# Side-chain changes in an antibody Fv directed at a Streptomyces STAS domain

The surface covered by this antibody Fv lies on a STAS domain-containing protein from Streptomyces. It is largely helical, with contributions from a strand and nearby loops, and it mixes exposed hydrophobic side chains with polar and charged ones.

Target sequence: MAEERMTDREQVGNLGKLTVVAAATDGIRVLSPAGEIDYTNAETLRQALDVTGITRPRIVVDLRQVTFMDSTGVNILIAAYQAVTAAEGWIRLAAPTQAVLRVLQLVGIDSFIACRPTLREALTP

Starting Fv: VH: QVQLQESGAGLVKPSETLSLTCGVAGGSISYHYLSWIRQPPGKGLEWIGEIKQSGSIRYNPSLKSRVTISVDTSKSQFSLKLSSVTAADTAVYYCARSTDDDDHPNIIAYWGQGTLVTVSS VL: DIQMTQSPSILSASVGDRVTITCRASQSELNIYAWYQQKPGKAPTLVIYDSTKLASGVPSRFSGTESGTEFTLTISSLQPDDFATYYCQQRSLLTLTFGQGTKLEIK

In silico complex, binder last:
């Protein structure tokens, strides 16, 4: 439902076992990484999350196709949260797999970044 | 208006389990952090722990071995159990919920009025 | 392990005064700060969140600042309703800690 209202998707990263696709809806940038996030490819995700020069950025990271995330991926999400918050925006996570959700909860990142079970819920105010 | 109300026994014997329930009315609990905080008479606030329905549960490390927090969304309730209590656990116990602003999920905004629990023989 | 030091423990002031209450955290990691007001026999109420943002319904005479590990609550012109106990609150990734409290008393 929410995905049907998005702009054209654009691949903004492809390195190793990770691809990142970007789209927009209602002024929200939707980033859809797919595959595994680790130190070998994490720069691709960091660059996709760069909000330099963006006023009040609004980002949803759709994690439904992320099968693995290590500490490098977690640190990128923390850094993105800090940058987005400093720019008076917000960032949310959507649809993490059970494995990724467990990592997010063990680190405590879900106490700072809203984690919703579906993309639709993450796009809803 | 979101309203929270603590309930449970006000007197608990040493070595037993303190058990409290918080009812939440006028708002959802499904996507919010639900917290327990206590305040010994004449003293400051101490965070006990929090739970979110998605499975995030966190406890104050000093209490972690004795604390269980749970949620029942069908009843719009969450609960606290604190085992092996002593006189040091005598306090006013507050339940609380995070703000409606999902972009600040960890901000406690709605508090119950508190219930005194006394641990005494 | 994050430790919070709130000062002063007791602050005596008169209506109209500018007062400042300070919290200092032991570490400058990712931290989110809030300030709560508590009147005798009542639950705390949120005053400031995210270090600087006013909670809904809080008068503009309240303000918060953050610099490194130091966080302040300022009341620019103290009113009778402002005499209460104030708690800072810090959240790290996995824990939440309150300061020891500051009792703001009428001089």
């Amino acid at each position: 439902m929410a995905e049907e209202r998005m702009t054209d998707r654009e691949q903004v990263g492809n390195l190793g076992k990770l691809t990142v696709v970007a789209a927009a809806t209602d002024g929200i940038r939707v980033l859809s990484p797919a595959g595994e996030i680790d130190y070998t490819n994490a720069e691709t995700l960091r660059q996709a999350l760069d909000v330099t020069g963006i006023t009040r950025p609004r980002i949803v990271v759709d994690l439904r196709q992320v099968t693995f995330m290590d500490s490098t991926g977690v640190n990128i999400l923390i850094a993105a949260y800090q940058a987005v918050t400093a720019a008076e925006g917000w960032i949310r996570l959507a649809a993490p797999t059970q494995a990724v959700l467990r990592v997010l909860q063990l680190v405590g990142i879900d106490s700072f970044i809203a984690c919703r079970p579906t993309l639709r819920e993450a796009l809803t105010p | 208006q979101v309203q929270l109300q603590e309930s449970g026994a006000g007197l608990v014997k040493p070595s037993e389990t303190l058990s409290l329930t918080c009812g939440v009315a006028g708002g959802s609990i499904s996507y919010h952090y639900l917290s327990w905080i206590r305040q010994p008479p004449g003293k400051g606030l101490e965070w006990i722990g929090e739970i979110k329905q998605s499975g995030s549960i966190r406890y104050n490390p000093s209490l972690k071995s004795r604390v269980t927090i749970s949620v029942d969304t069908s009843k719009s309730q969450f609960s606290l159990k604190l085992s092996s209590v002593t006189a040091a656990d005598t306090a006013v116990y507050y339940c609380a919920r995070s703000t409606d602003d999902d972009d600040h999920p960890n901000i406690i905004a709605y508090w119950g009025q508190g219930t005194l629990v006394t641990v005494s023989s | 392990d994050i430790q919070m030091t709130q000062s002063p423990s007791i602050l005596s002031a008169s209506v109209g005064d500018r007062v400042t209450i300070t919290c200092r955290a032991s570490q400058s990691e990712l931290n989110i700060y809030a300030w709560y007001q508590q009147k005798p026999g009542k639950a705390p109420t949120l005053v400031i969140y995210d270090s600087t943002k006013l909670a809904s319904g809080v008068p503009s005479r309240f303000s918060g600042t953050e610099s490194g590990t130091e966080f302040t609550l300022t009341i620019s012109s103290l009113q009778p309703d402002d005499f209460a106990t104030y708690y800072c609150q810090q959240r790290s990734l996995l824990t939440l800690t309150f300061g020891q409290g500051t009792k703001l008393e009428i001089k």

Residues are numbered sequentially along each chain, not by an antibody convention. All structures and outcomes here are a model's predictions, and none comes from an experiment. Each variant is compared with its parent, the best design up to that point.

## 1. Light-chain L94->F

Light-chain L94->F, in CDR-L3, gives a poorer predicted binder. The leucine rests against target V107, whereas the phenylalanine variant cannot be placed with confidence. The ring may be too bulky for this site, and leucine stays.

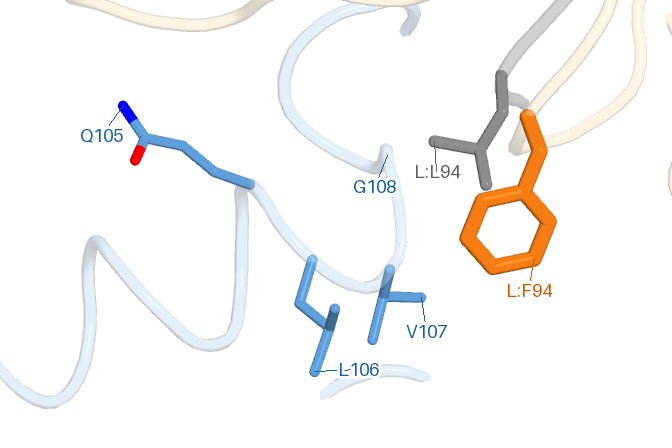
Light-chain L94->F beside target Q105, L106, V107 and G108, with the old side chain gray, the new one orange and target residues blue. In every panel, a dashed line is a polar contact in that particular model; some don't hold up in repeat predictions, and the text doesn't count them.

## 2. Light-chain I32->R

In CDR-L1, light-chain I32->R is computed to be highly favorable. Isoleucine lies against target Y81 and F112; arginine keeps the F112 contact and hydrogen-bonds to the target S111 backbone. Its long stem and polar tip plausibly suit a site where rings adjoin exposed backbone. Heavy-chain P105 and N106 also gain packing against target S111, while heavy-chain Y31 lets go of target R116 and E121. This variant becomes the parent.

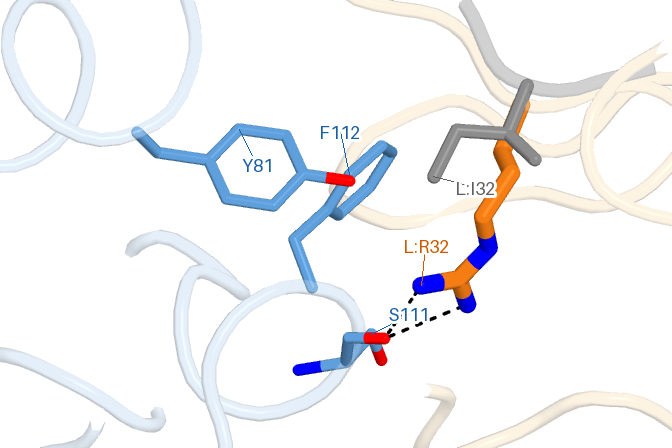
Light-chain I32->R with target Y81, S111 and F112.

## 3. Heavy-chain N106->T

Heavy-chain N106->T, in CDR-H3, is predicted to be helpful. Both residues sit against target S111, but the hydrogen bond moves from its side chain to its backbone. Light-chain R32 trades its own bond to that backbone for bonds to target Y81 and the F112 backbone, and also packs against Y81. These gains may outweigh a lost bond between heavy-chain Y33 and the target D110 backbone. Threonine is carried forward.

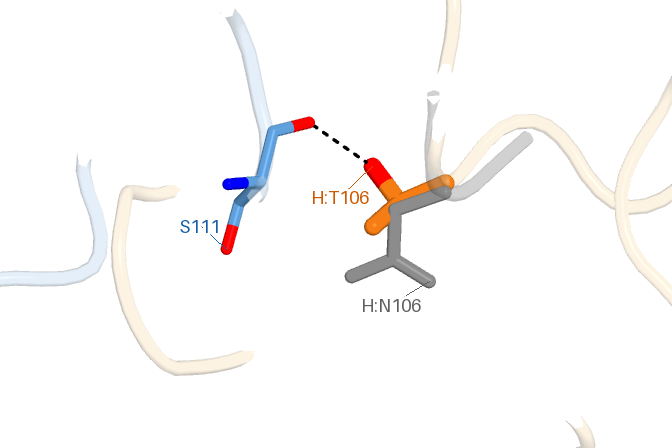
Heavy-chain N106->T beside target S111.

## 4. Heavy-chain R58->F

With heavy-chain R58->F in CDR-H2, the Fv is far less likely to bind, by the model. Arginine forms a salt bridge with target D110 and hydrogen-bonds to target S111 and the Q105 backbone. Phenylalanine can supply none of these, which probably explains why no reliable complex emerges. The parent stands.

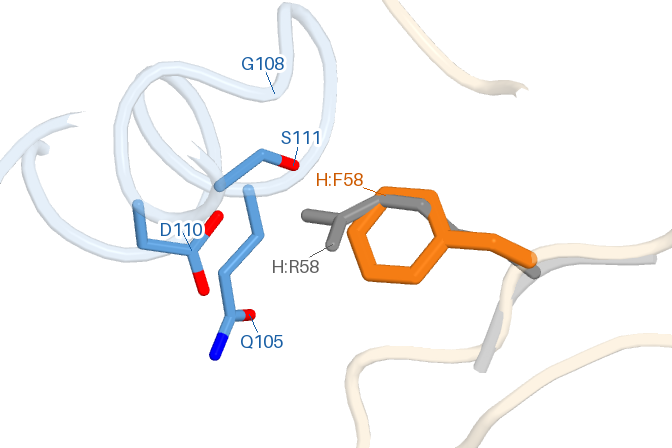
Heavy-chain R58->F, overlaid on the parent's pose, with target Q105, G108, D110 and S111.

## 5. Light-chain R32->I

The reversion light-chain R32->I is computed to be unfavorable. Isoleucine still touches target F112, but loses target Y81 and cannot form arginine's hydrogen bonds. Light-chain L93 also slips off target V107. Arginine thus remains preferred with heavy-chain T106 present, and is kept.

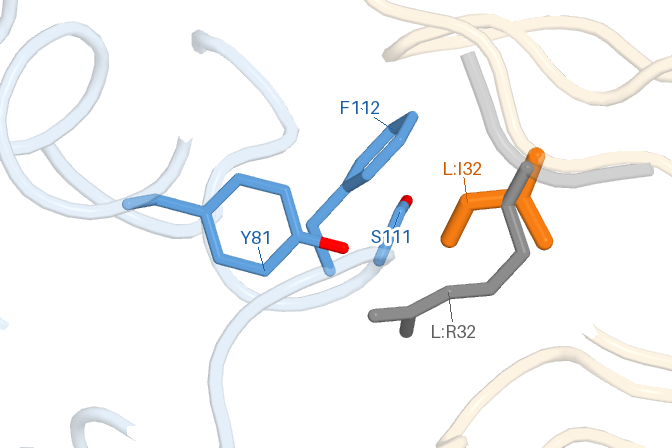
Light-chain R32->I near target Y81, S111 and F112.

## 6. Heavy-chain D103->G

Heavy-chain D103->G, in CDR-H3, is predicted to be harmful. Aspartate lies against target W90 and pairs with the positive charge of target R92, while glycine only grazes target F112. Heavy-chain R58 loses its bond to target Q105, and heavy-chain P105 its packing against target S111. A missing salt bridge and a looser loop could both contribute; aspartate stays.

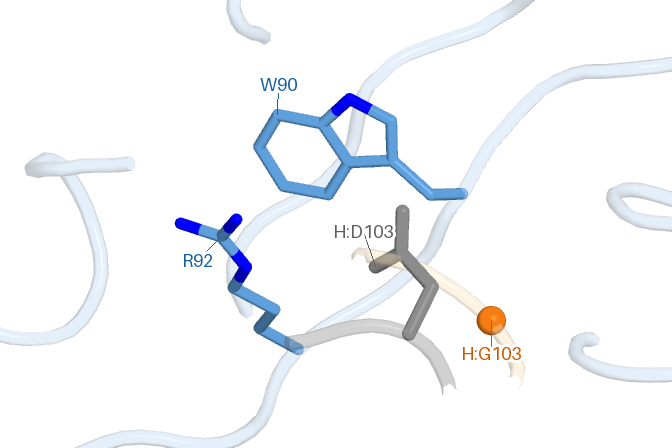
Heavy-chain D103->G with target W90 and R92.

## 7. Light-chain L30->R

Light-chain L30->R, in CDR-L1, yields a much poorer predicted binder. Leucine nestles among target I78, Y81, Q82 and F112, a mostly nonpolar patch. With arginine the model finds no dependable binding mode, perhaps because burying a charge there is costly. The change is dropped.

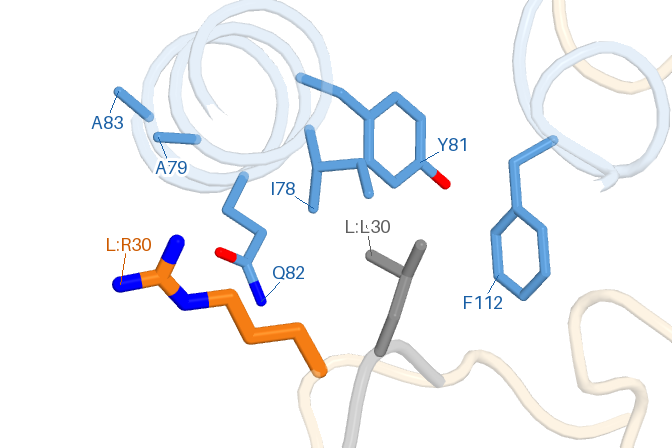
Light-chain L30->R, overlaid on the parent's pose, among target I78, Y81, Q82 and F112.

## 8. Light-chain R91->Y

In CDR-L3, light-chain R91->Y is computed to be strongly unfavorable. Arginine hydrogen-bonds to target S111 while lying against target F112, and the tyrosine variant has no trustworthy placement. A rigid ring may be unable to satisfy both contacts, so arginine remains.

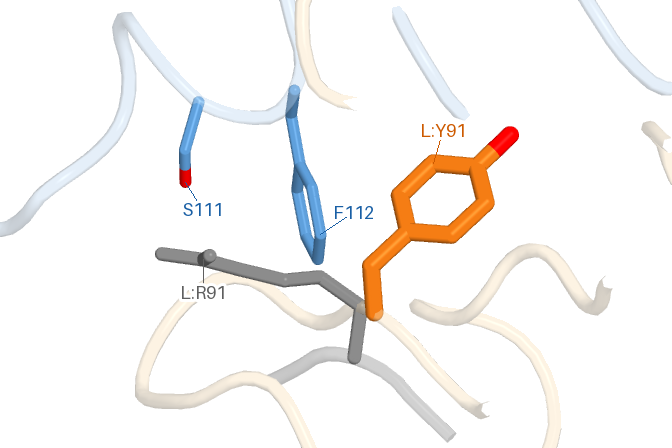
Light-chain R91->Y beside target S111 and F112.

## 9. Light-chain L30->K

Light-chain L30->K is predicted to be very harmful. Leucine's fit against target I78, Y81, Q82 and F112 again gives way to an uncertain complex. Two long cationic replacements now behave alike, suggesting that this patch needs a nonpolar partner. Leucine is retained.

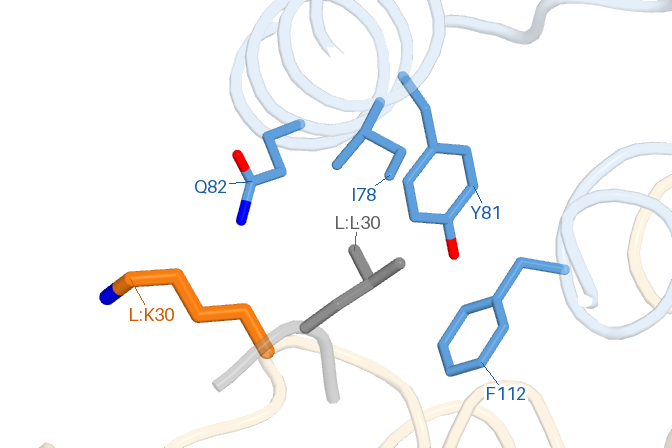
Light-chain L30->K, overlaid on the parent's pose, with target I78, Y81, Q82 and F112.

## 10. Heavy-chain S56->H

Heavy-chain S56->H, in CDR-H2, makes binding less likely, by the model. Serine hydrogen-bonds to target D110, whereas histidine leans on target Q105 instead. Heavy-chain Y33 loses its packing against target D110, and heavy-chain S54 its backbone bond to target Q105. The larger ring seems to unsettle its neighbors, and serine stays.

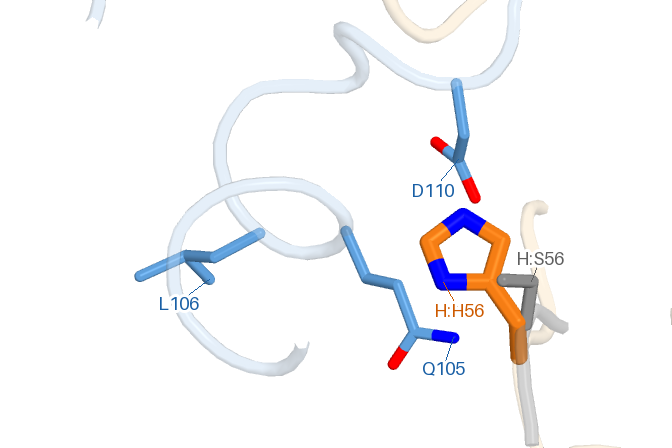
Heavy-chain S56->H near target Q105, L106 and D110.

## 11. Light-chain R32->Q

Light-chain R32->Q is predicted to be harmless, with no clear gain. Glutamine preserves the hydrogen bond to target Y81 and the packing against target F112, though not arginine's other contacts. The light-chain E29 backbone gains a bond to target Q82. Positive charge appears dispensable here, but the parent keeps arginine.

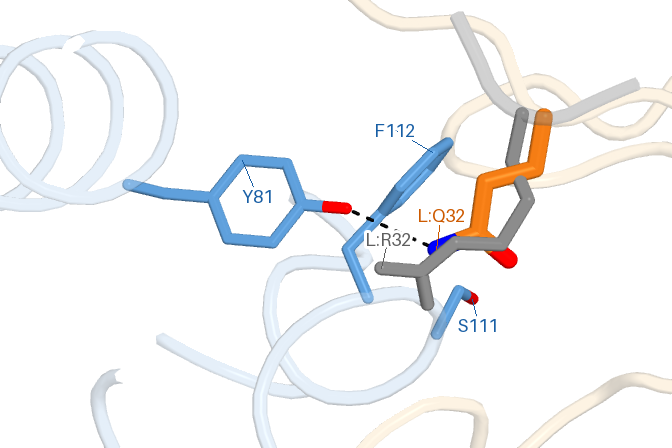
Light-chain R32->Q with target Y81, S111 and F112.

## 12. Light-chain L94->Y

The light-chain L94->Y variant is a far poorer predicted binder. Leucine contacts target V107, but with tyrosine, as with phenylalanine, the docking is uncertain. Both results suggest that an aromatic ring fits badly here. The parent is unchanged.

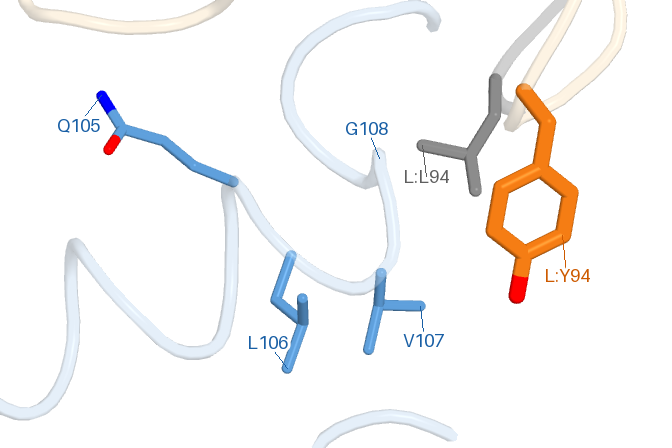
Light-chain L94->Y, overlaid on the parent's pose, beside target Q105, L106, V107 and G108.

## 13. Heavy-chain Y33->F

Heavy-chain Y33->F, in CDR-H1, is computed to be favorable. Removing the hydroxyl ends a hydrogen bond to target D110, but the ring still rests on that residue. Heavy-chain S54 gains a side-chain bond to target Q105, while light-chain R32 loses its bond to the target F112 backbone and light-chain L93 leaves target V107. These mixed shifts do not clearly explain the improvement. The variant becomes the parent.

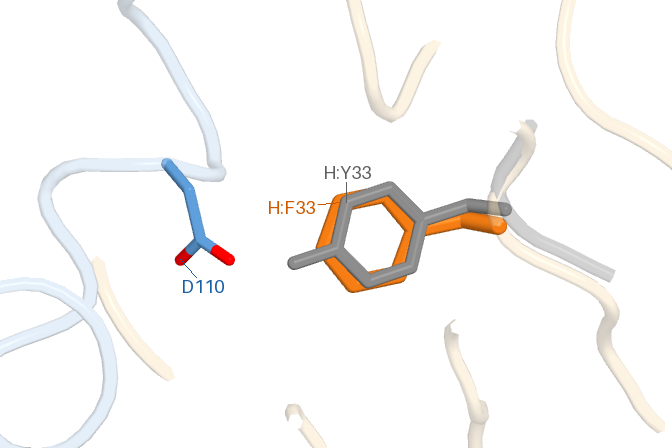
Heavy-chain Y33->F beside target D110.

## 14. Light-chain R32->F

Light-chain R32->F leaves the Fv much less likely to bind, by the model. Phenylalanine still meets target Y81 and F112, but cannot hydrogen-bond to Y81. New contacts from heavy-chain Y31 to target E121 and heavy-chain D103 to target W90 do not compensate. As with isoleucine, a wholly nonpolar side chain seems ill suited, and arginine stays.

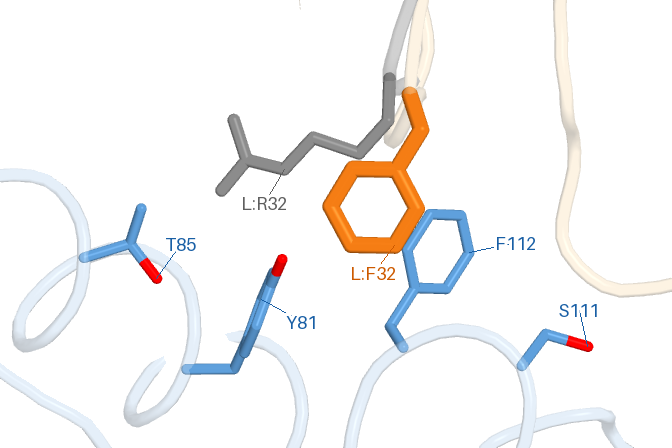
Light-chain R32->F among target Y81, T85, S111 and F112.

## 15. Heavy-chain S54->T

In CDR-H2, heavy-chain S54->T is computed to be roughly neutral. Its backbone hydrogen bond to target Q105 survives while the side-chain bond disappears, implying that the latter contributes little. The parent retains serine.

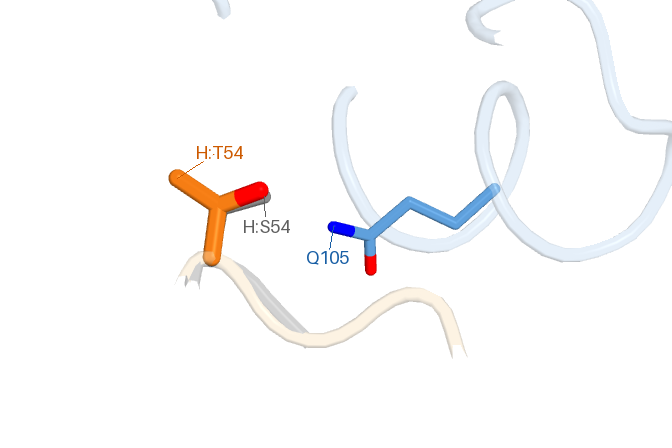
Heavy-chain S54->T beside target Q105.

## 16. Light-chain R32->N

Light-chain R32->N gives a predicted binder about equal to the parent. Asparagine touches target F112 but loses target Y81, and light-chain L93 regains target V107. Polarity, more than the Y81 hydrogen bond itself, therefore seems to unite the tolerated residues. Arginine remains in place.

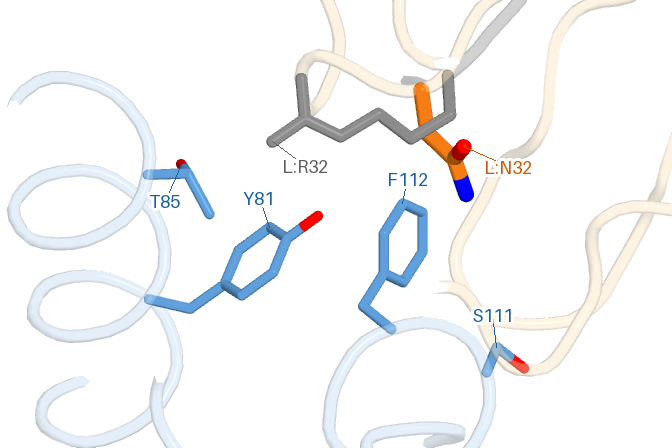
Light-chain R32->N with target Y81, T85, S111 and F112.

## 17. Heavy-chain K52->L

Heavy-chain K52->L, in CDR-H2, is predicted to be harmful. Lysine has no persistent target contact, and leucine merely brushes target D110. Heavy-chain Y31 gains contacts with target R116 and E121, but heavy-chain S54 loses a bond to target Q105 and heavy-chain P105 leaves target S111. The cause is unclear from the contacts; lysine may support the loop or attract target D110 from a distance. It is kept.

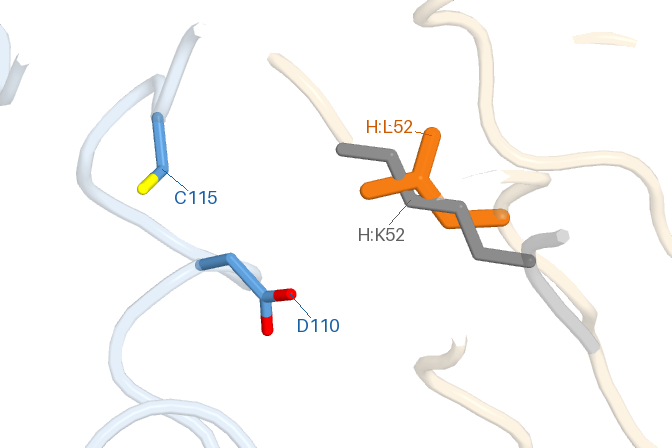
Heavy-chain K52->L near target D110 and C115.

## What the target asks of a binder

The best design is variant 13, which combines light-chain I32->R with heavy-chain N106->T and Y33->F. It is a far better predicted binder than the starting Fv, and its interface is modelled with confidence.

Final Fv: VH: QVQLQESGAGLVKPSETLSLTCGVAGGSISYHFLSWIRQPPGKGLEWIGEIKQSGSIRYNPSLKSRVTISVDTSKSQFSLKLSSVTAADTAVYYCARSTDDDDHPTIIAYWGQGTLVTVSS VL: DIQMTQSPSILSASVGDRVTITCRASQSELNRYAWYQQKPGKAPTLVIYDSTKLASGVPSRFSGTESGTEFTLTISSLQPDDFATYYCQQRSLLTLTFGQGTKLEIK

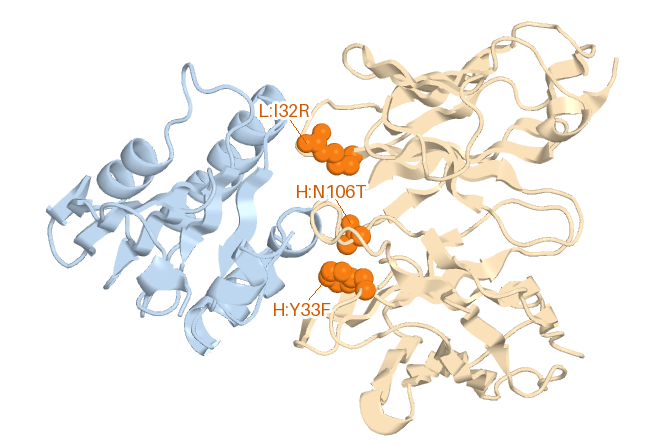
The final complex, with the target pale blue, the Fv pale orange and side chains that differ from the start as orange spheres.

The predictions favor a binder that surrounds target D110, S111 and F112 with matching chemistry. On the nonpolar side, they prefer light-chain L30 against target Y81 and F112, and light-chain L94 against target V107. Where target F112 meets S111, they favor side chains able to both pack and hydrogen-bond: light-chain R91, heavy-chain T106, and arginine, glutamine or asparagine at light-chain position 32. Target D110 is best served by the charge of heavy-chain R58, the small hydroxyl-bearing heavy-chain S56 and the plain ring of heavy-chain F33. Acidic heavy-chain D103 and D102 pair with target R92 and R116, respectively, although D102 is untested.

The model disfavors positive charge at light-chain position 30, nonpolar residues at light-chain 32, and the rings tried at light-chain 91 and 94 and heavy-chain 56 and 58. It also argues against trimming heavy-chain D103 to glycine or exchanging heavy-chain K52 for leucine, even though that lysine makes no steady contact with the target.